Student: The target is protein GrpE from Candidatus Paceibacterota.

Target sequence: MNQKKPDHQVLKKTQPVIEAEKELAQLQSELQMAQEAEKRAKADYQNLVRRTQEERAQLIKLATLIFVQDILQPLDHLRLAAQQLKDPGLDMVISQFWQVLTDHGLQELRPVGQQFDHNSMEVVETEPDAAEDQAVVVKVVNAGYQLNGSVIQHAKVVVGRPKK

Starting minibinder: SSDFEDILEQIVDRMEEPIEGNGIELSEKSIEYLTFLLEILVYFFFRSYKLFFYDHGGDPDFDEFREFVKEVFDRLKELVERAAKRS

Folding the sequences together gives this model.
Amino acid sequence: MNQKKPDHQVLKKTQPVIEAEKELAQLQSELQMAQEAEKRAKADYQNLVRRTQEERAQLIKLATLIFVQDILQPLDHLRLAAQQLKDPGLDMVISQFWQVLTDHGLQELRPVGQQFDHNSMEVVETEPDAAEDQAVVVKVVNAGYQLNGSVIQHAKVVVGRPKK
Amino acid sequence: SSDFEDILEQIVDRMEEPIEGNGIELSEKSIEYLTFLLEILVYFFFRSYKLFFYDHGGDPDFDEFREFVKEVFDRLKELVERAAKRS
Repeated sequence: MNQKKPDHQVLKKTQPVIEAEKELAQLQSELQMAQEAEKRAKADYQNLVRRTQEERAQLIKLATLIFVQDILQPLDHLRLAAQQLKDPGLDMVISQFWQVLTDHGLQELRPVGQQFDHNSMEVVETEPDAAEDQAVVVKVVNAGYQLNGSVIQHAKVVVGRPKK
Repeated sequence: SSDFEDILEQIVDRMEEPIEGNGIELSEKSIEYLTFLLEILVYFFFRSYKLFFYDHGGDPDFDEFREFVKEVFDRLKELVERAAKRS
């Protein structure tokens, strides 16, 4: 080149070069869109995995609650039978079983002297002259239980007037 | 492991101590009651697990969990049977 300014050829691209530049720009745009779609799909998958793990944890907790709820009555019957048999070995084995449940958060409700609470109690009898808004538990007919703060068996109670 | 599995494992561990370590003797009637307790635990455990894990689309680890539970209850059954033979 004798001069720095070849006329229009330096300033104008040929038609094949313009078309190649358009194809490159389109491929770059398509790559960017594919990369963005991949990022969204990865995020969606991670959210699904997290939700699935949370749901599994909830199912395990619920299954545990139902299992403990189901075995309470048979276990109580066996404790009573063991007491009637007066077999210290059986009493010891059953108490170890019960201790496992208490170590995992089983607690007997203690409602005597408390105000009636429909979340943890069921009224089976009302003493005469008890005002419902001031009724307190005077007697427990059937024990209630909770597991880690969740009531699994309502206490069956008699309500009456507060004692002085 | 889950609270569910921990309860079963601790039941076995705690029942082993008085039966194996102290060599307690159980009456024939007490062995019947313990055997009945084990049958109830097996029944309600699998009922609870089947209801929530199997019927709700299955837990991929269900077969491993089932084998764990079977081993736990086999240990409990063997403990009661050994106590019965000492009587």

Every structure and shift in binding discussed here is a computational prediction, not an experimental observation.

The first design puts glutamine in place of the binder's Leu26, a loop residue resting on the target's Gly89 and Leu90, and histidine in place of Phe53, which has no stable target contact. What happens?

Tutor: It scores far below the starting design, our baseline, and has no reliable bound arrangement. Losing a hydrophobic contact in the loop may be responsible, though either change could contribute.

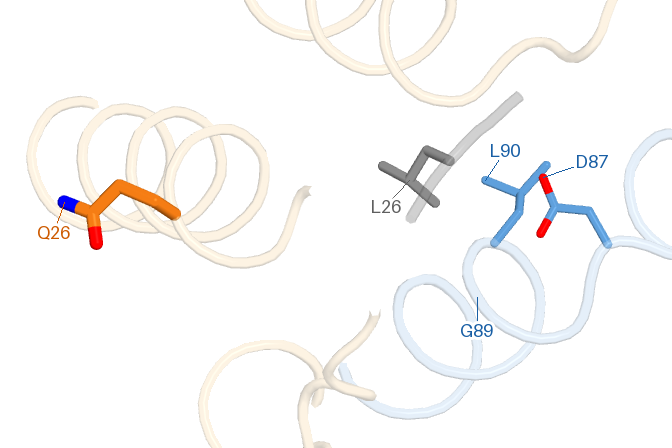
Glutamine in place of Leu26, overlaid on the earlier pose near the target's Asp87, Gly89 and Leu90, with the old side chain gray, the new one orange and target residues blue. In every panel, a dashed line is a polar contact in that particular model; the text counts only contacts that most of the models share.

Student: What about serine in place of Leu26 alone, at that same contact?

Tutor: This also scores far below the baseline, with no dependable pose. Serine and glutamine are both polar, which suggests that this spot needs a nonpolar side chain to cover it.

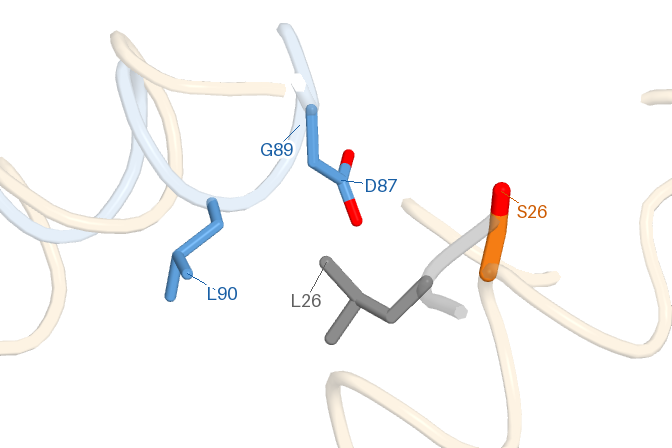
Serine in place of Leu26, overlaid on the earlier pose near the target's Asp87, Gly89 and Leu90.

Student: In the binder's second helix, Phe52 lies against the target's Leu59 and Ala63. How does proline in place of Phe52 fare?

Tutor: It scores below the baseline, and its placement is uncertain. Proline cannot donate a backbone hydrogen bond, so it probably distorts this part of the helix.

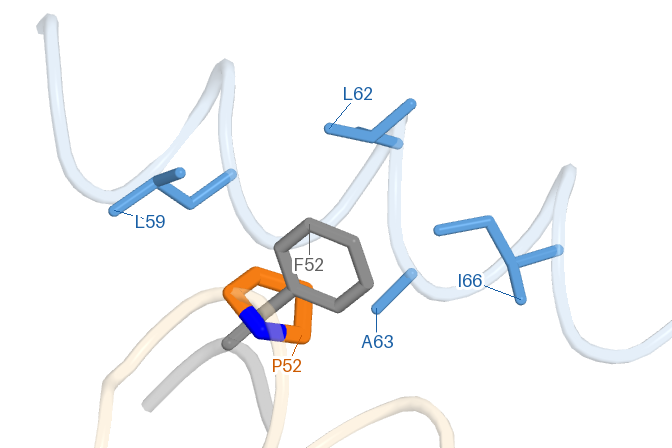
Proline in place of Phe52, beside the target's Leu59, Leu62, Ala63 and Ile66.

Student: Next come leucine in place of Asp6, arginine in place of Leu8 and isoleucine in place of Leu41. Asp6 touches the target's His104, Leu8 has no regular partner there, and Leu41 meets the target's Phe67, Ile71 and Phe97.

Tutor: Together they score below the baseline, without a trustworthy pose. Isoleucine branches near the backbone and might fit that hydrophobic patch poorly, or arginine's charge might be unwelcome, but the three effects cannot be separated.

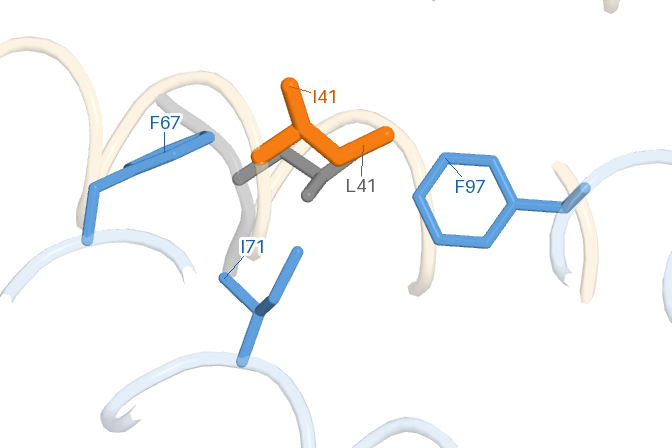
Isoleucine in place of Leu41, beside the target's Phe67, Ile71 and Phe97.

Student: And proline in place of Ile11, which reaches from the first helix to the target's Phe97 and Val100?

Tutor: That design scores far below the baseline. No convincing complex emerges, likely because proline both kinks the helix and removes a substantial hydrophobic contact.

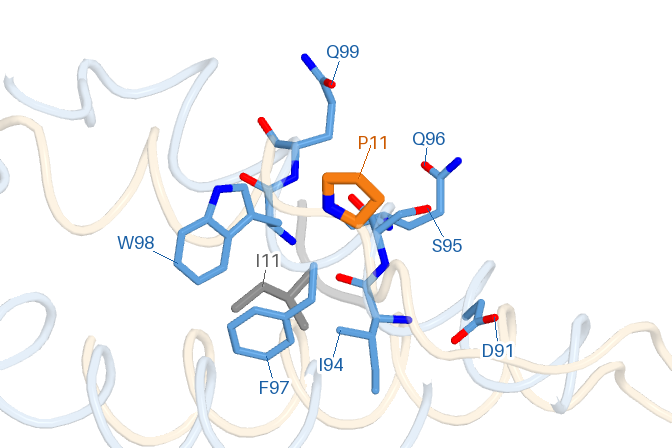
Proline in place of Ile11, overlaid on the earlier pose near target residues including Gln96, Phe97 and Gln99.

Student: Suppose we have threonine in place of Ile24 and phenylalanine in place of Tyr33. Ile24, in the loop, touches the target's Gly89; Tyr33, in the second helix, touches the target's Leu78, Ala81, Leu85 and Leu90.

Tutor: The pair scores far below the baseline and cannot be positioned with confidence. Threonine makes the loop more polar, while phenylalanine keeps the ring but drops a hydroxyl. Either could matter.

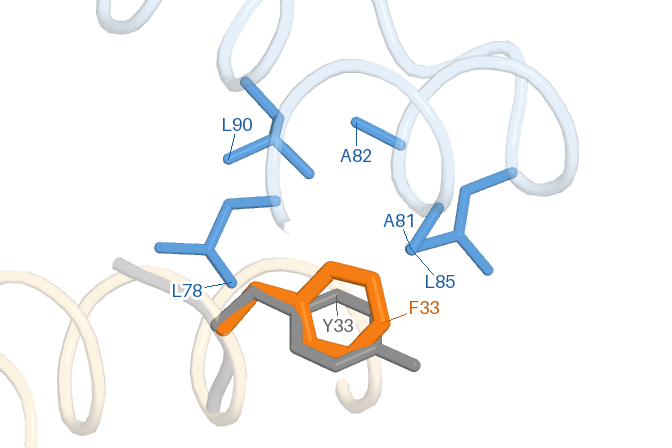
Phenylalanine in place of Tyr33, beside target residues including Leu78, Ala81, Leu85 and Leu90.

Student: What does tryptophan in place of Leu8 do, given that this first-helix leucine makes no consistent target contact?

Tutor: It scores below the baseline, with an unsettled pose. The contacts don't explain why; perhaps the bulky ring crowds the binder's own helices or the nearby target surface.

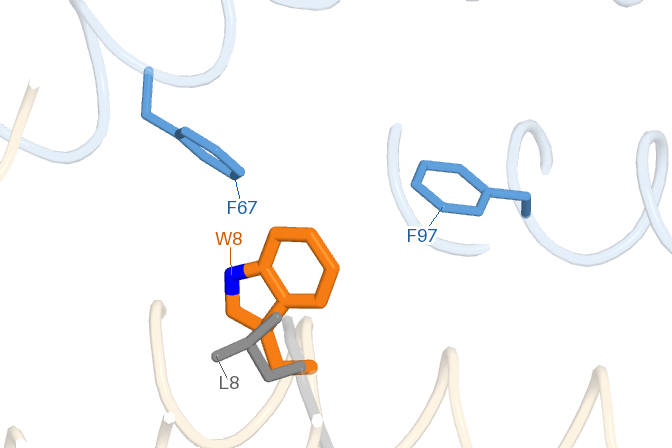
Tryptophan in place of Leu8, near the target's Phe67 and Phe97.

Student: Now take proline in place of Asp3 and lysine in place of Phe44. Asp3 only grazes the target's Thr64 and His104, while Phe44, in the second helix, leans on the target's Asp70 and Ile71.

Tutor: This scores above the baseline, and both changes carry forward. Pro3 remains marginal, and Lys44 lies against the target's Asp70. Elsewhere, the binder's Arg14, Leu37 and Phe53 gain the target's Gln99, Pro74 and Ala63, respectively, while Ser48 loses the target's Phe67. A positive side chain plausibly suits the acidic neighbor, and proline is easily accommodated at a helix's start, but neither change is tested alone.

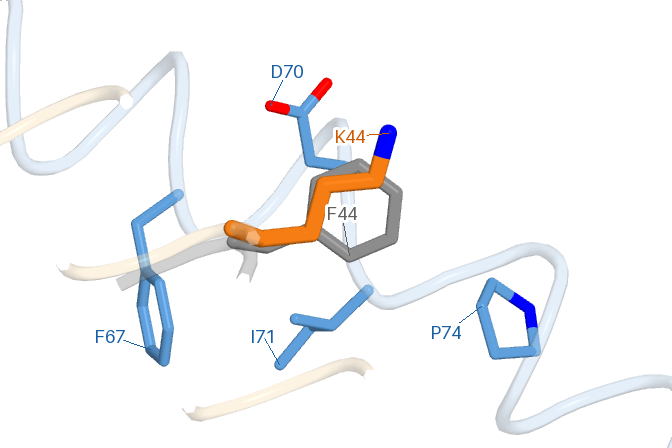
Lysine in place of Phe44, beside the target's Phe67, Asp70, Ile71 and Pro74.

Student: The binder's Phe53 now covers the target's Leu59, Ile60 and Ala63. What about lysine in place of Phe53?

Tutor: The design scores below the baseline and lacks a reliable pose. Those neighbors are all nonpolar, so lysine probably brings a charge that nothing there can balance.

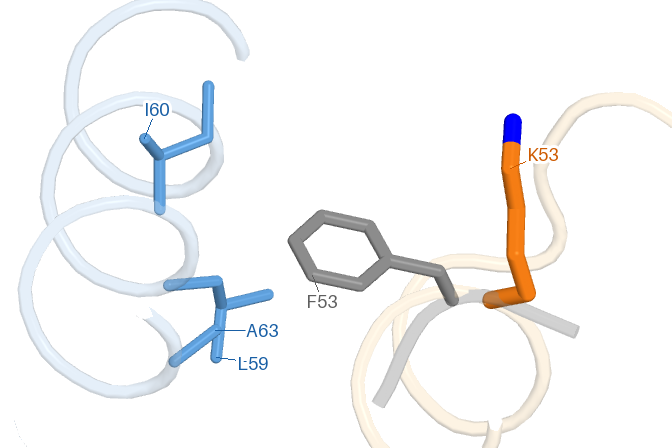
Lysine in place of Phe53, beside the target's Leu59, Ile60 and Ala63.

Student: And threonine in place of Ile19? This first-helix residue touches the target's Val93 in the starting design, but has no persistent contact in the baseline.

Tutor: It scores far below the baseline, leaving the pose in doubt. Direct contacts don't account for that. Isoleucine may support the hydrophobic packing that holds the neighboring binder loop in shape.

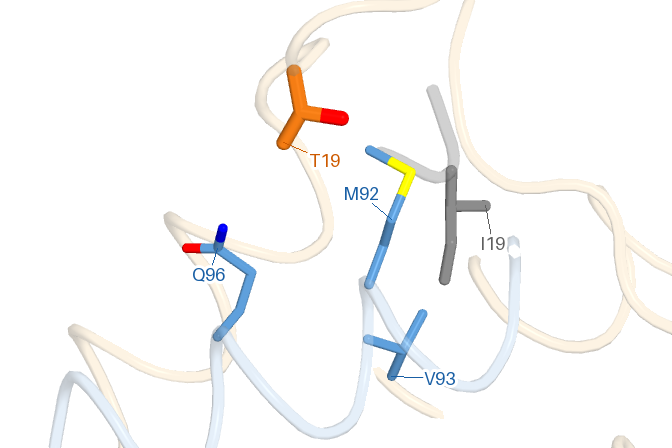
Threonine in place of Ile19, overlaid on the earlier pose near the target's Met92, Val93 and Gln96.

Student: In the second helix, consider arginine in place of Glu28 and alanine in place of Tyr33. Glu28 has no lasting target contact; Tyr33 sits on the target's Leu78, Ala81 and Leu85.

Tutor: That scores about level with the baseline, so neither is kept. Arg28 finds no partner, and Ala33 just brushes the target's Leu78. The ring seems dispensable here, which casts suspicion on the earlier threonine in place of Ile24, without isolating it.

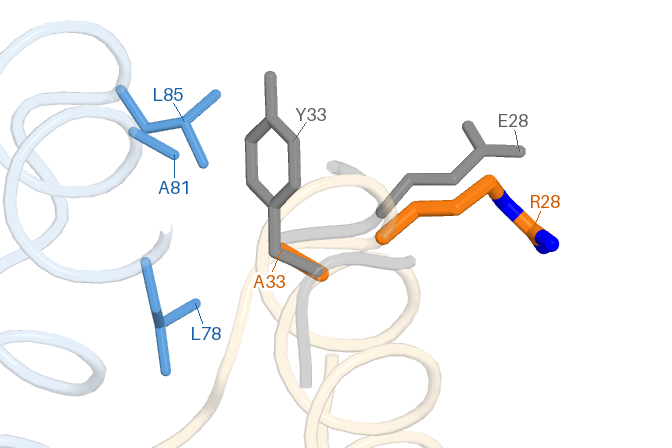
Alanine in place of Tyr33 and arginine in place of Glu28, with the target's Leu78, Ala81 and Leu85.

Student: Another design has alanine in place of Pro18, asparagine in place of Ser27 and alanine in place of Ser30. Pro18 touches the target's Met92, both serines hydrogen-bond to the target's Asp87, and Ser30 also meets the target's Leu90.

Tutor: It scores roughly even with the baseline, which stays. Ala18 hardly reaches the methionine, Asn27 preserves both hydrogen bonds from the loop to the aspartate, and Ala30 touches both partners without a hydrogen bond. The bond from position 30 may be expendable while those from position 27 remain.

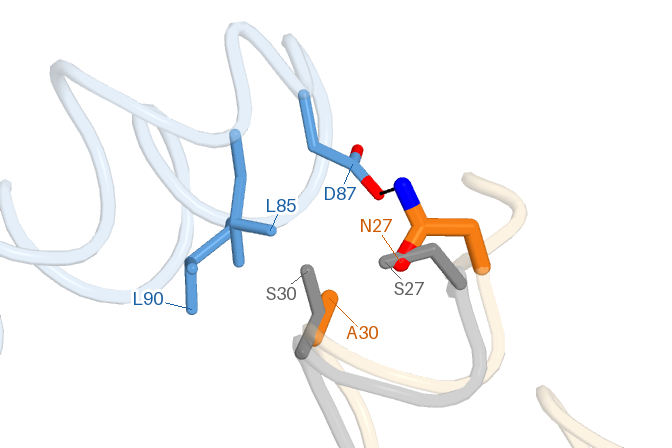
Alanine in place of Ser30 and asparagine in place of Ser27, beside the target's Leu85, Asp87 and Leu90.

Student: How about methionine in place of Pro18, at that same contact with the target's Met92?

Tutor: Methionine scores above the baseline and is kept. It spans the target's Met92, Val93 and Gln96. The binder's Lys44 also gains the target's Phe67 and Ile71, and the target's Ala63 trades the binder's Phe53 for Phe4. The long, flexible side chain likely covers more surface. Removing proline may also steady the first helix, though the design containing Ala18 shows no gain.

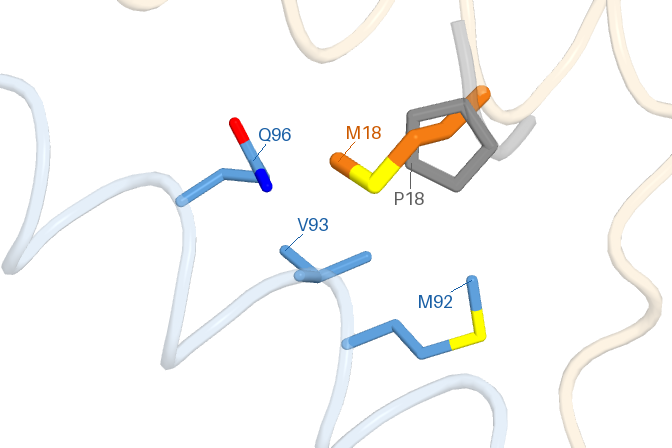
Methionine in place of Pro18, beside the target's Met92, Val93 and Gln96.

Student: The binder's Phe52 now contacts the target's Leu59, Leu62, Ala63 and Ile66. What comes of valine in place of Phe52?

Tutor: It scores above the baseline and replaces it. Val52 retains the first three partners, and the binder's Ser48 picks up the target's Ile66. A compact hydrophobic residue apparently suffices and, unlike proline, preserves the helix's backbone hydrogen bonding.

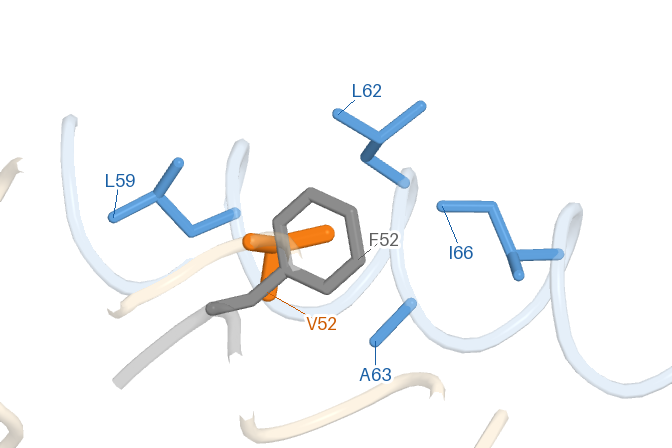
Valine in place of Phe52, beside the target's Leu59, Leu62, Ala63 and Ile66.

Student: Next are valine in place of Leu26, alanine in place of Leu37 and threonine in place of Ser48. Leu26 rests on the target's Gly89 and Leu90, and Leu37 on the target's Pro74, Leu75, Leu78 and Phe97. Ser48 touches the target's Ala63, Ile66 and Phe67, hydrogen-bonding to that alanine's backbone.

Tutor: The combination scores above the baseline, and all three carry forward. Val26 keeps only the target's Gly89, Ala37 keeps only the target's Leu78, and Thr48 keeps its three partners without the hydrogen bond. The binder's Leu8, Lys44 and Phe53 gain the target's Phe67, Pro74 and Ala63, respectively, while some other contacts disappear. Smaller nonpolar side chains may let the helices settle differently, and threonine's methyl may suit its greasy surroundings, but no single change can take the credit.

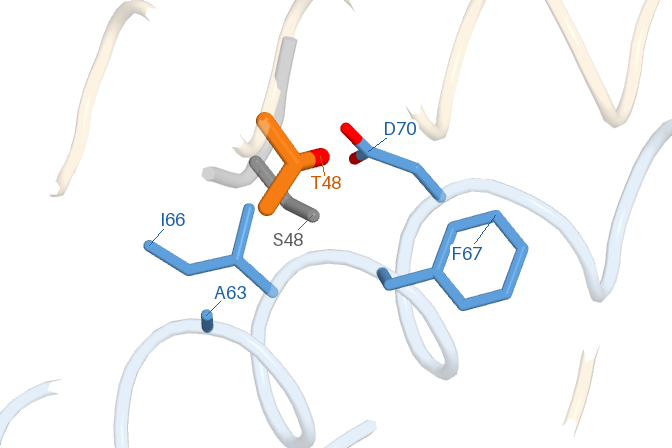
Threonine in place of Ser48, beside the target's Ala63, Ile66, Phe67 and Asp70.

Student: What about serine in place of Pro3, alanine in place of Glu25 and serine in place of Lys29? Pro3 skims the target's Ile60, Thr64 and His104, Glu25 skims the target's Asp87 and Gly89, and Lys29 lies on the target's Leu85.

Tutor: This design scores below the baseline. Ser3 and Ala25 stay peripheral, while Ser29 scarcely reaches the leucine. Among other shifts, the binder's Leu8 and Met15 lose the target's Phe67 and Val93, respectively. Losing lysine's long carbon chain could contribute, although the changes are entangled.

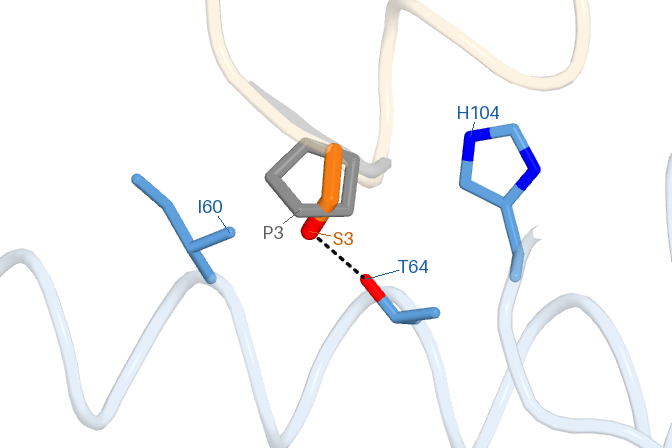
Serine in place of Pro3, near the target's Ile60, Thr64 and His104.

Student: And proline in place of Ile40, which meets the target's Pro74 from the middle of the second helix?

Tutor: That scores far below the baseline. Pro40 holds no stable target contact, and even the binder's distant Phe4 loses its backbone hydrogen bond to the target's Thr64. A bent helix could explain such widespread effects.

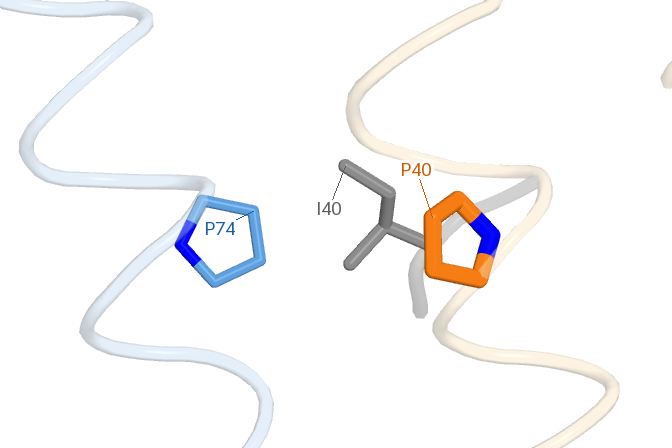
Proline in place of Ile40, near the target's Pro74.

Student: What happens with arginine in place of Lys77, in the binder's third helix, away from the target?

Tutor: It scores below the baseline despite keeping the charge. Arg77 doesn't reach the target either. Some contacts fade at the binder's amino terminus and others appear elsewhere, but they offer no clear explanation.

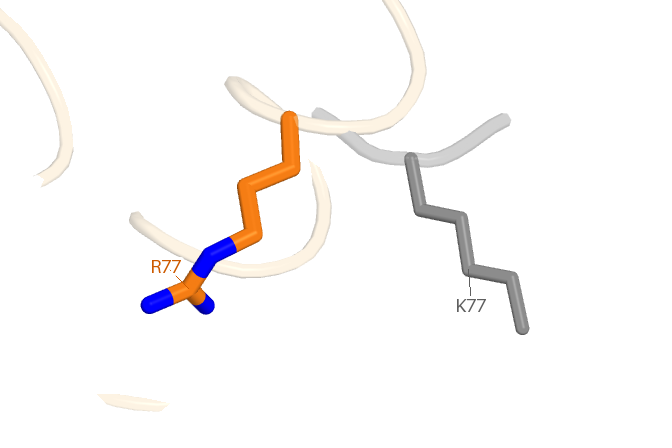
Arginine in place of Lys77, with no target residue close enough to draw.

Student: Which design comes out best overall?

Tutor: The one carrying Pro3, Met18, Val26, Ala37, Lys44, Thr48 and Val52. It scores far above the starting design, and its interface is predicted with confidence.

Final sequence: SSPFEDILEQIVDRMEEMIEGNGIEVSEKSIEYLTFALEILVYKFFRTYKLVFYDHGGDPDFDEFREFVKEVFDRLKELVERAAKRS

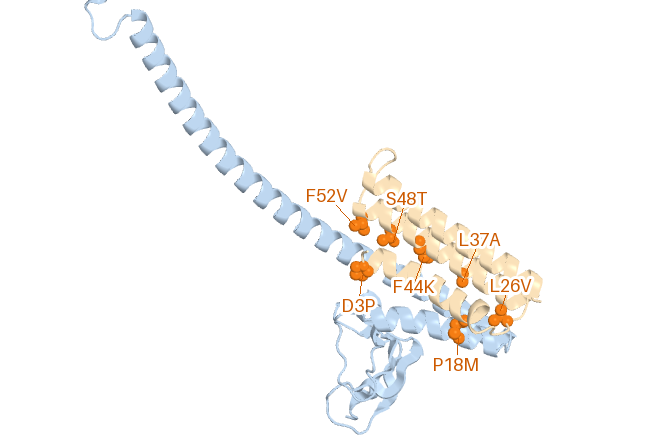
The whole final complex, with the target pale blue, the binder pale orange and side chains that differ from the start as orange spheres.

Student: So what does this target want from a binder?

Tutor: The predictions favor two intact helices presenting a mostly hydrophobic face. On the first, the binder's Phe4, Ile11 and Met15 cover the target's Phe67, Val93, Phe97 and Val100, with a long nonpolar residue at position 18 reaching the target's Met92. On the second, compact Val52 and aromatic Phe53 meet the target's Leu59 and Ala63, while Ile40 and Leu41 meet the target's Pro74 and Ile71. Binder positions 19 and 26, and possibly 24, favor nonpolar side chains.

Polar partners face the target's acids: the binder's Arg14 at Asp103, Lys44 at Asp70, and a hydrogen-bonding residue 27 at Asp87. The predictions argue against introducing proline within the contacting helices, putting polar residues at binder positions 19 or 26, or placing lysine at 53. Bulk alone is no guide, since tryptophan at binder position 8 is disfavored, while valine at 52 is preferred to phenylalanine.